# Reshaping a nanobody interface against a Pseudomonas DUF2591 protein

The target is a DUF2591 domain-containing protein from Pseudomonas. Its site combines a largely hydrophobic helical surface, edged with charged residues, and a tyrosine-rich region of strands and loops.

Target sequence: MIELETAALEGEPLGWAVGIALGLHLEVAPPEYGNCWRTFARYRYIATERIARYNPHEDWALGGPVSEMLELSTGPAEWDRDGKCVLRRAQAKGTDVCFEHASQLVASMRAVVYARLGRTVLVPKELC

Starting nanobody (VHH) binder: EVQLVESGGGLVQAGGSLRLSCVASGIDVDSFLMAWYRQPPGNERDWVATILRDETGYADSVKGRFTVSRDNAKNTLYLQMNSLEPEDTATYYCWDTMDRIWGQGTLVTVSS

Modelled complex:
């Protein structure tokens, strides 16, 4: 486990941190057939447990409902000279920090992690 | 196989109430994040409510009027809808985030 700044989280470390913030049971899987170390969530399925890829930082189906549940303030933050949006922002209700990233999901998931876990988070070294 | 079956929709007058049900099979409703969405006629699906364990979240347009809940013994997710308005007219869908499964939907029509 290594300590990372919430504002610098992206990729698999960010997905892990979101899962921890939501109290999910997480596992990491080693590289296989071209895949890097990846985060999985374990959940109950009838009388057994199942495991599924947990990547809310890049999958709106996973990250969108979380963003809505925590009432994130989101939207564009910065434009280049040609009027193209180059940064997106997100801030969780009741917090004092706004997060920015080119991806709205990344900014939003950083805000979720900050709201629940604060300025830093512990992440498995294998994901980094 | 995971299956979600919504029911409880119908025609109701403005100011009325309905309780929607989502009966799950193949997955426990308390296992992960579950949600309700709605699709107004001619529009895209909009998020309505989310439940994760004891935490819930609601769209601003329904906050204070709608309540999401579950009954683990019946493996059923509920949406209690009060003070219905014509703008609540839509097909309502249950959503299983982990398996990415939608139910078939149940139509709610609110007349003035």
């Amino acid at each position: 486990m290594i300590e990372l700044e919430t504002a610098a989280l992206e990729g698999e470390p960010l997905g892990w941190a979101v899962g921890i913030a939501l109290g999910l049971h997480l596992e990491v899987a080693p590289p296989e057939y071209g895949n890097c170390w990846r985060t999985f969530a374990r959940y109950r399925y009838i009388a057994t447990e199942r495991i599924a890829r947990y990547n809310p930082h890049e999958d709106w189906a996973l990250g969108g409902p979380v963003s809505e549940m925590l009432e994130l303030s989101t939207g564009p933050a910065e434009w280049d000279r040609d009027g193209k949006c180059v940064l997106r922002r997100a801030q969780a209700k009741g917090t004092d920090v706004c997060f920015e990233h080119a991806s709205q999901l990344v900014a939003s998931m950083r805000a979720v992690v900050y709201a629940r876990l604060g300025r830093t988070v512990l992440v498995p070294k294998e994901l980094c | 196989e995971v299956q979600l079956v919504e029911s409880g929709g119908g025609l109701v007058q403005a100011g009325g109430s309905l309780r929607l049900s989502c009966v799950a099979s193949g997955i426990d409703v308390d296992s992960f994040l579950m949600a309700w969405y709605r699709q107004p006629p001619g529009n895209e699906r909009d998020w309505v409510a989310t439940i994760l364990r004891d935490e819930t979240g609601y769209a601003d347009s329904v906050k204070g009027r709608f309540t999401v809940s579950r009954d683990n013994a019946k493996n059923t997710l509920y949406l209690q809808m009060n003070s219905l308005e014509p703008e609540d007219t839509a097909t309502y869908y249950c959503w299983d985030t982990m398996d990415r499964i939608w139910g078939q939907g149940t139509l709610v029509t609110v007349s003035s």

All structures and binding outcomes here are computed, and none is measured. Residues are numbered sequentially along each chain, not by an antibody scheme. Each mutant is made from the running best and compared with it, and only improvements carry forward.

## 1. Glu55Asp

Glu55, in the binder's CDR2 loop, forms a salt bridge with target Arg116. With aspartate in its place, predicted affinity falls. The mutant cannot be placed reliably on the target, so the cause is uncertain, but the shorter side chain may reach the arginine less easily.

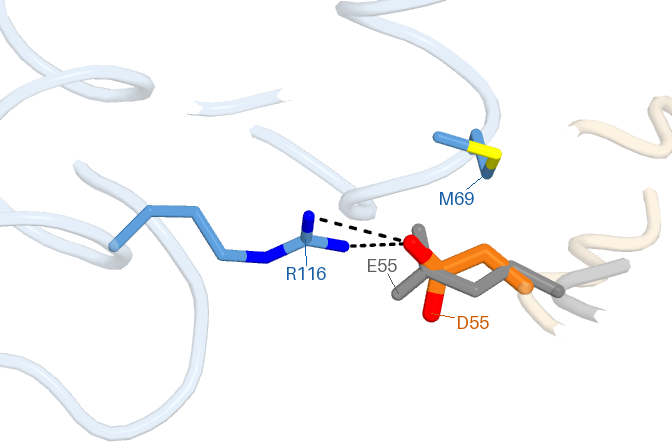
Glu55Asp near target Met69 and Arg116, with the old side chain gray, the new one orange and target residues blue. Only one of the repeated predictions is pictured each time, with dashes for its possible hydrogen bonds; the description keeps to bonds found in a majority of the models.

## 2. Ile27Tyr

Tyrosine replaces Ile27 of CDR1, which rests against target Tyr43 and Tyr45. Predicted affinity is essentially unchanged, and isoleucine stays. The ring keeps only the Tyr43 contact, and gains nearby, such as binder Asp28 meeting target Tyr45, may offset the losses.

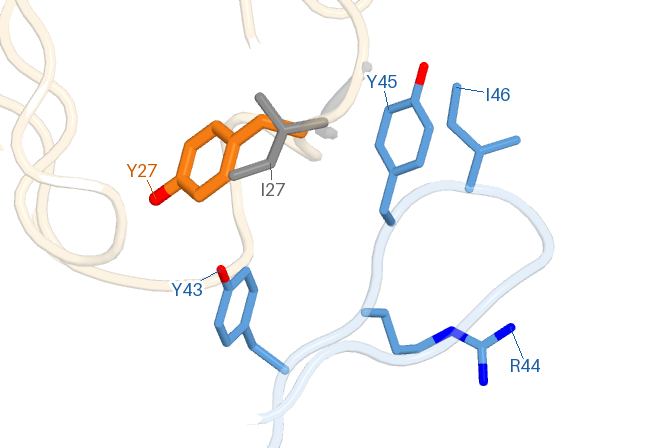
Ile27Tyr beside target Tyr43, Arg44, Tyr45 and Ile46.

## 3. Gly26Tyr and Asp28Arg

In CDR1, the Gly26 backbone hydrogen-bonds to target Tyr45, and Asp28 pairs with target Arg44. When they become tyrosine and arginine, predicted affinity rises sharply, giving a new running best.

Tyr26 makes a backbone-to-backbone hydrogen bond with target Ile46, while Arg28 lies along target Arg44, Tyr45 and Ile46. A closer fit to this stretch may outweigh the lost salt bridge, though neither substitution can be credited alone.

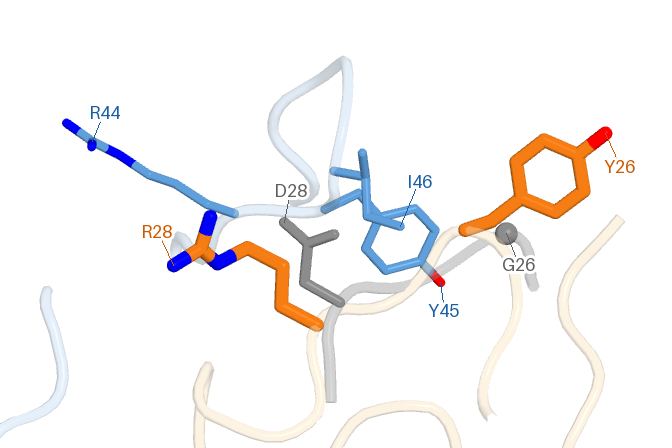
Gly26Tyr and Asp28Arg with target Arg44, Tyr45 and Ile46.

## 4. Leu33Lys and Arg53Leu

Leu33 of CDR1 sits on target Pro65 and Val66, and Arg53 of CDR2 hydrogen-bonds to the target backbone at Leu22 and Gly23. Changing them to lysine and leucine brings a steep fall in predicted affinity. No dependable binding arrangement emerges. Burying a charge on a hydrophobic helix and removing hydrogen-bond donors are both plausible costs.

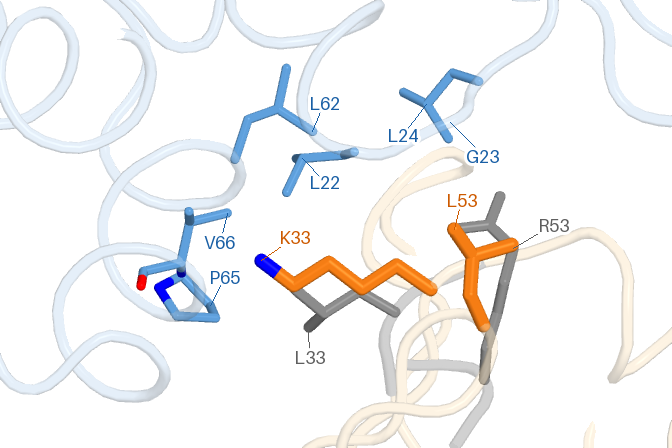
Leu33Lys and Arg53Leu near target Leu22, Gly23, Pro65 and Val66.

## 5. Arg28Asp and Arg53Leu

Arg28, lying along target residues 44 to 46, reverts to aspartate, while leucine replaces the backbone-binding Arg53. Predicted affinity falls far. Asp28 only grazes target Arg44, Leu53 finds no lasting partner, and binder Tyr26 loses its bond to target Ile46. Either substitution, or both, could be responsible.

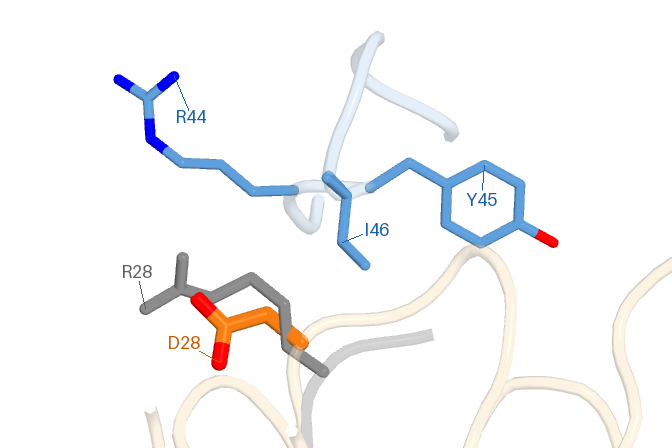
Arg28Asp beside target Arg44, Tyr45 and Ile46.

## 6. Phe32Pro

Proline replaces Phe32 of CDR1, whose ring nestles among target Leu22, Leu24 and Tyr54. The result is a large fall in predicted affinity. Pro32 merely brushes target Tyr43, and binder residues 26 to 28 lose contacts too. Proline probably both vacates the hydrophobic patch and distorts the loop.

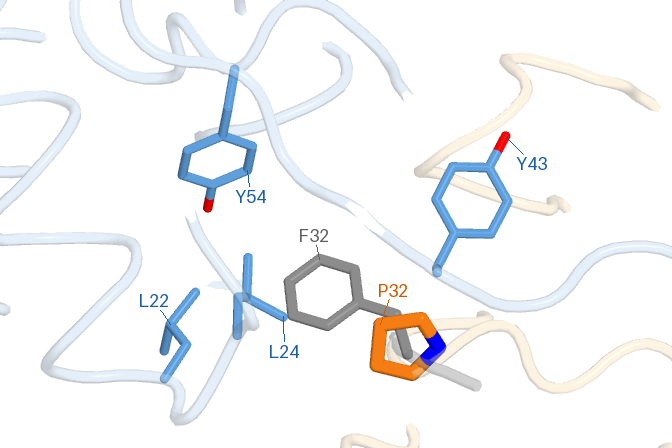
Phe32Pro among target Leu22, Leu24, Tyr43 and Tyr54.

## 7. Leu52Val and Glu55Ser

This mutant shortens CDR2's Leu52, which touches target Leu22 and Met69, and Glu55, the partner of target Arg116. Predicted affinity falls heavily. The modelled complex is too uncertain to interpret, but valine has less hydrophobic reach and serine cannot form a salt bridge, and either might matter.

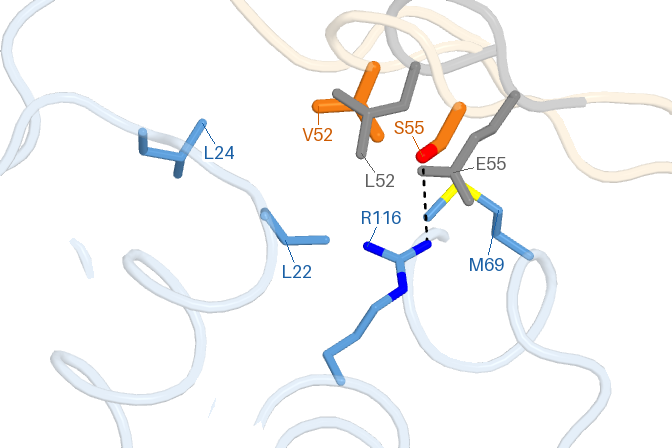
Leu52Val and Glu55Ser with target Leu22, Leu24, Met69 and Arg116.

## 8. Thr50Gly

Thr50 of CDR2 leans on target Met69, and glycine removes its side chain. Predicted affinity rises greatly, and this mutant becomes the running best.

Gly50 hardly meets Met69, but binder Leu33 now reaches that methionine, and the backbone of binder Tyr58 hydrogen-bonds to target Glu71. Although some contacts elsewhere disappear, removing bulk seems to let the surrounding surface settle closer to the helix.

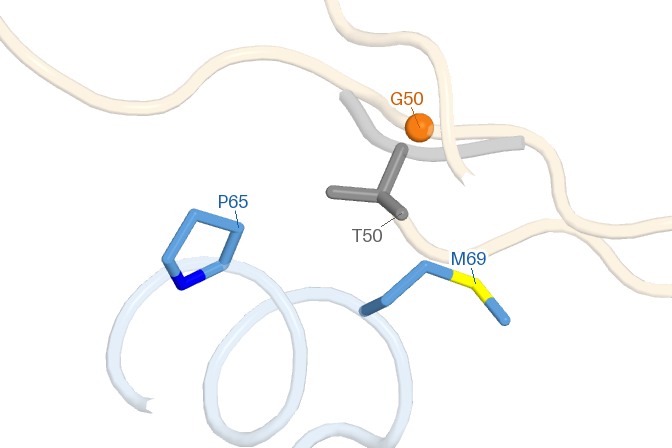
Thr50Gly near target Pro65 and Met69.

## 9. Gly50Ala and Arg100Leu

Alanine replaces Gly50, at the fringe of target Met69. Leucine replaces Arg100 of CDR3, which pairs with target Asp59 and touches Ala61. Here predicted affinity falls. Ala50 contacts Met69 and Leu100 contacts target Ala61 and Leu62, but the salt bridge and the backbone bond to target Glu71 are gone. The added packing apparently does not repay these losses.

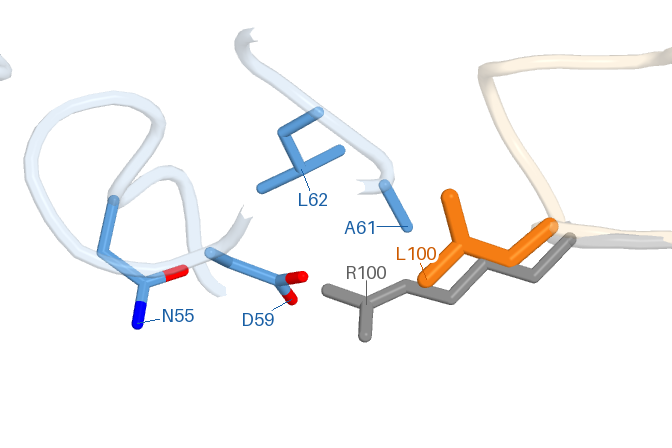
Arg100Leu beside target Asp59, Ala61 and Leu62.

## 10. Met98Phe

Met98 of CDR3 lies against target Tyr43. With phenylalanine there, predicted affinity falls. The ring touches more of the target, namely Tyr43, Tyr45, Arg50 and Ala52, so the contacts do not explain the result.

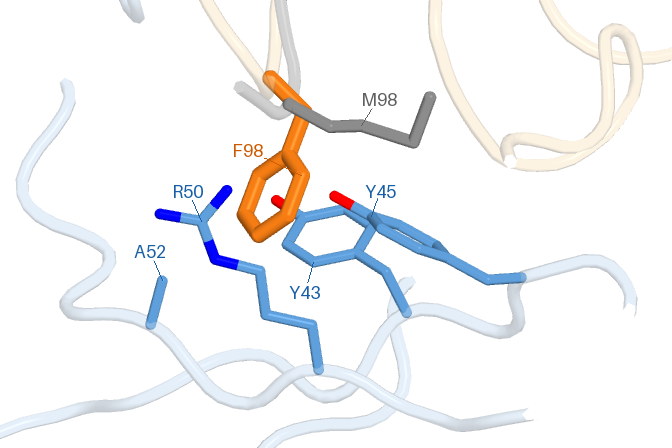
Met98Phe with target Tyr43, Tyr45, Arg50 and Ala52.

## 11. Leu52Tyr and Arg53Tyr

Tyrosines replace Leu52, against target Leu22 and Met69, and Arg53, bonded to the target backbone at Leu22 and Gly23. A fall in predicted affinity follows. Tyr52 keeps the packing and hydrogen-bonds to the Leu22 backbone, but Tyr53 makes no stable contact. Binder Phe32 leaves target Leu22 and Leu24, perhaps crowded out by the new rings.

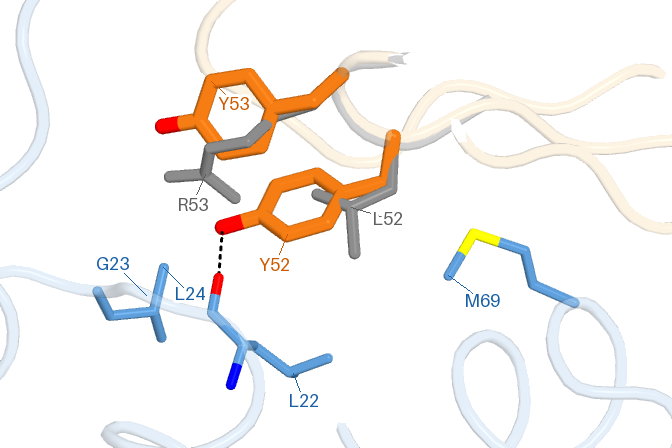
Leu52Tyr and Arg53Tyr near target Leu22, Gly23, Leu24 and Met69.

## 12. Leu33Phe

Leu33, now touching target Pro65, Val66 and Met69, is enlarged to phenylalanine. Predicted affinity falls steeply. The ring keeps the same partners, but binder Phe32 loses target Leu22 and Leu24, and the backbone bond to target Glu71 breaks. The extra bulk may prop the surfaces apart.

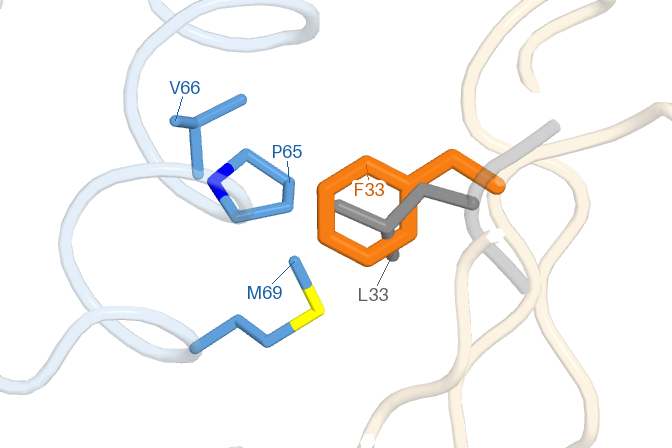
Leu33Phe against target Pro65, Val66 and Met69.

## 13. Phe32Tyr and Thr97Val

Phe32, touching target Leu22, Leu24 and Tyr43, gains a hydroxyl. Thr97 of CDR3, on target Pro65, trades its hydroxyl for a methyl. Predicted affinity rises, and both substitutions join the running best.

Tyr32 contacts target Leu24 and Tyr54 and hydrogen-bonds to the latter, while Val97 spans target Leu62 and Pro65. Each seems better matched to the polarity of its surroundings, but their separate contributions are unknown.

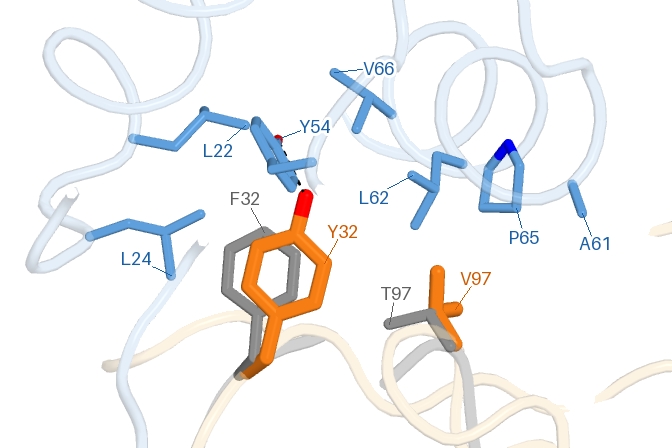
Phe32Tyr and Thr97Val with target Leu24, Tyr54, Leu62 and Pro65.

## 14. Gly57Met and Tyr58Ile

In CDR2, Gly57 skims target Met69 and Glu71, and the Tyr58 backbone bonds to that glutamate. With methionine and isoleucine substituted, predicted affinity falls sharply. Met57 settles on Met69, but Ile58 holds no contact, and binder Asp60 comes near the like-charged Glu71. Added bulk may shift this edge of the interface.

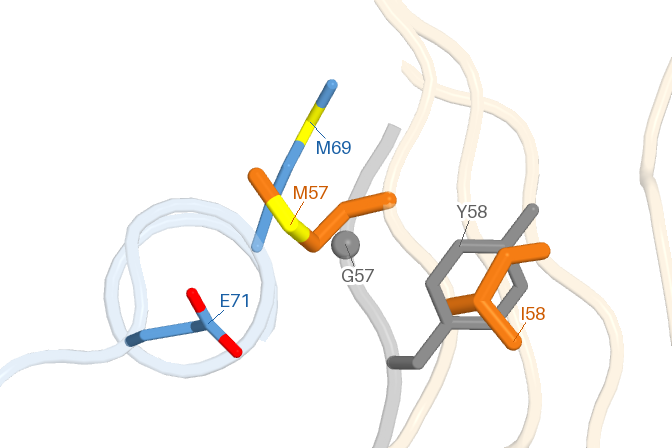
Gly57Met and Tyr58Ile beside target Met69 and Glu71.

## 15. Asp99Lys

Asp99 of CDR3 hydrogen-bonds to target Tyr43 and Tyr45, and lysine reverses its charge. Predicted affinity falls by a wide margin. Lys99 keeps the bond to Tyr45 but loses Tyr43, suggesting that a short hydrogen-bond acceptor suits these tyrosines better than a long donor.

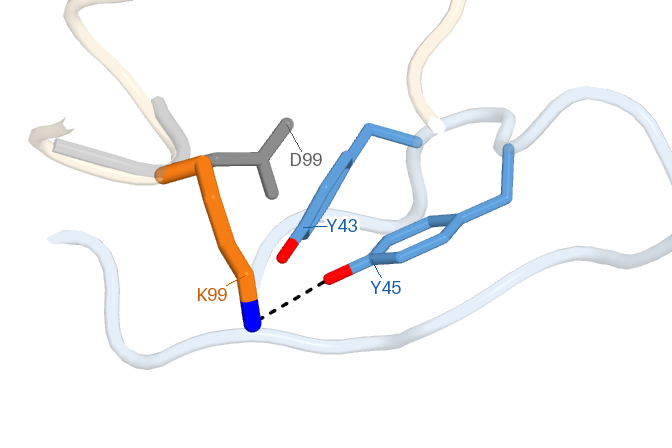
Asp99Lys with target Tyr43 and Tyr45.

## 16. Arg53Leu and Val97His

Leucine replaces Arg53, bonded to the backbone of target Leu22, and histidine replaces Val97, on target Leu62 and Pro65. The fall in predicted affinity is large. Leu53 touches target Leu22 and Gly23 without hydrogen bonding, and His97 retains only Pro65. The lost bond and a polar ring on a nonpolar patch may both contribute.

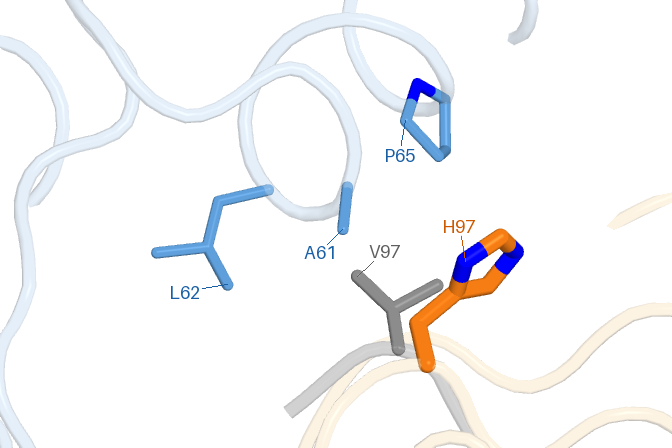
Val97His near target Ala61, Leu62 and Pro65.

## What the target favors

The best design overall is mutant 13, which carries Gly26Tyr, Asp28Arg, Phe32Tyr, Thr50Gly and Thr97Val. Its predicted affinity is far above that of the starting nanobody, and its interface is modelled with confidence.

Final sequence: EVQLVESGGGLVQAGGSLRLSCVASYIRVDSYLMAWYRQPPGNERDWVAGILRDETGYADSVKGRFTVSRDNAKNTLYLQMNSLEPEDTATYYCWDVMDRIWGQGTLVTVSS

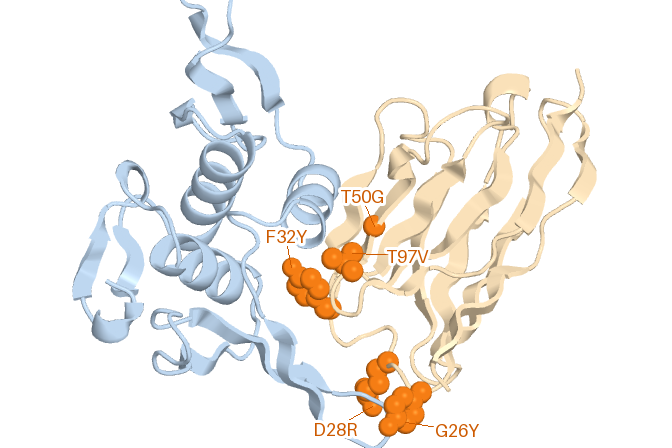
The final complex, with the target pale blue, the binder pale orange and side chains that differ from the start as orange spheres.

Along the target's strands and loops, the predictions favor binder Tyr26 together with Arg28, an aromatic ring at 32, methionine over phenylalanine at 98, and aspartate at 99. Against the helices, they favor moderately sized aliphatic side chains at binder positions 33, 52 and 97, with glycine leaving room at 50. At the rim, they favor glutamate at 55 to reach target Arg116. Binder Arg53 and Arg100 also appear worth keeping, although each is changed only alongside another residue.

The predictions disfavor proline at binder position 32, a positive charge at 99, and extra bulk at 33, 50 and possibly 57. A side chain that touches more of this target is not necessarily an improvement, especially when its neighbors lose their own contacts.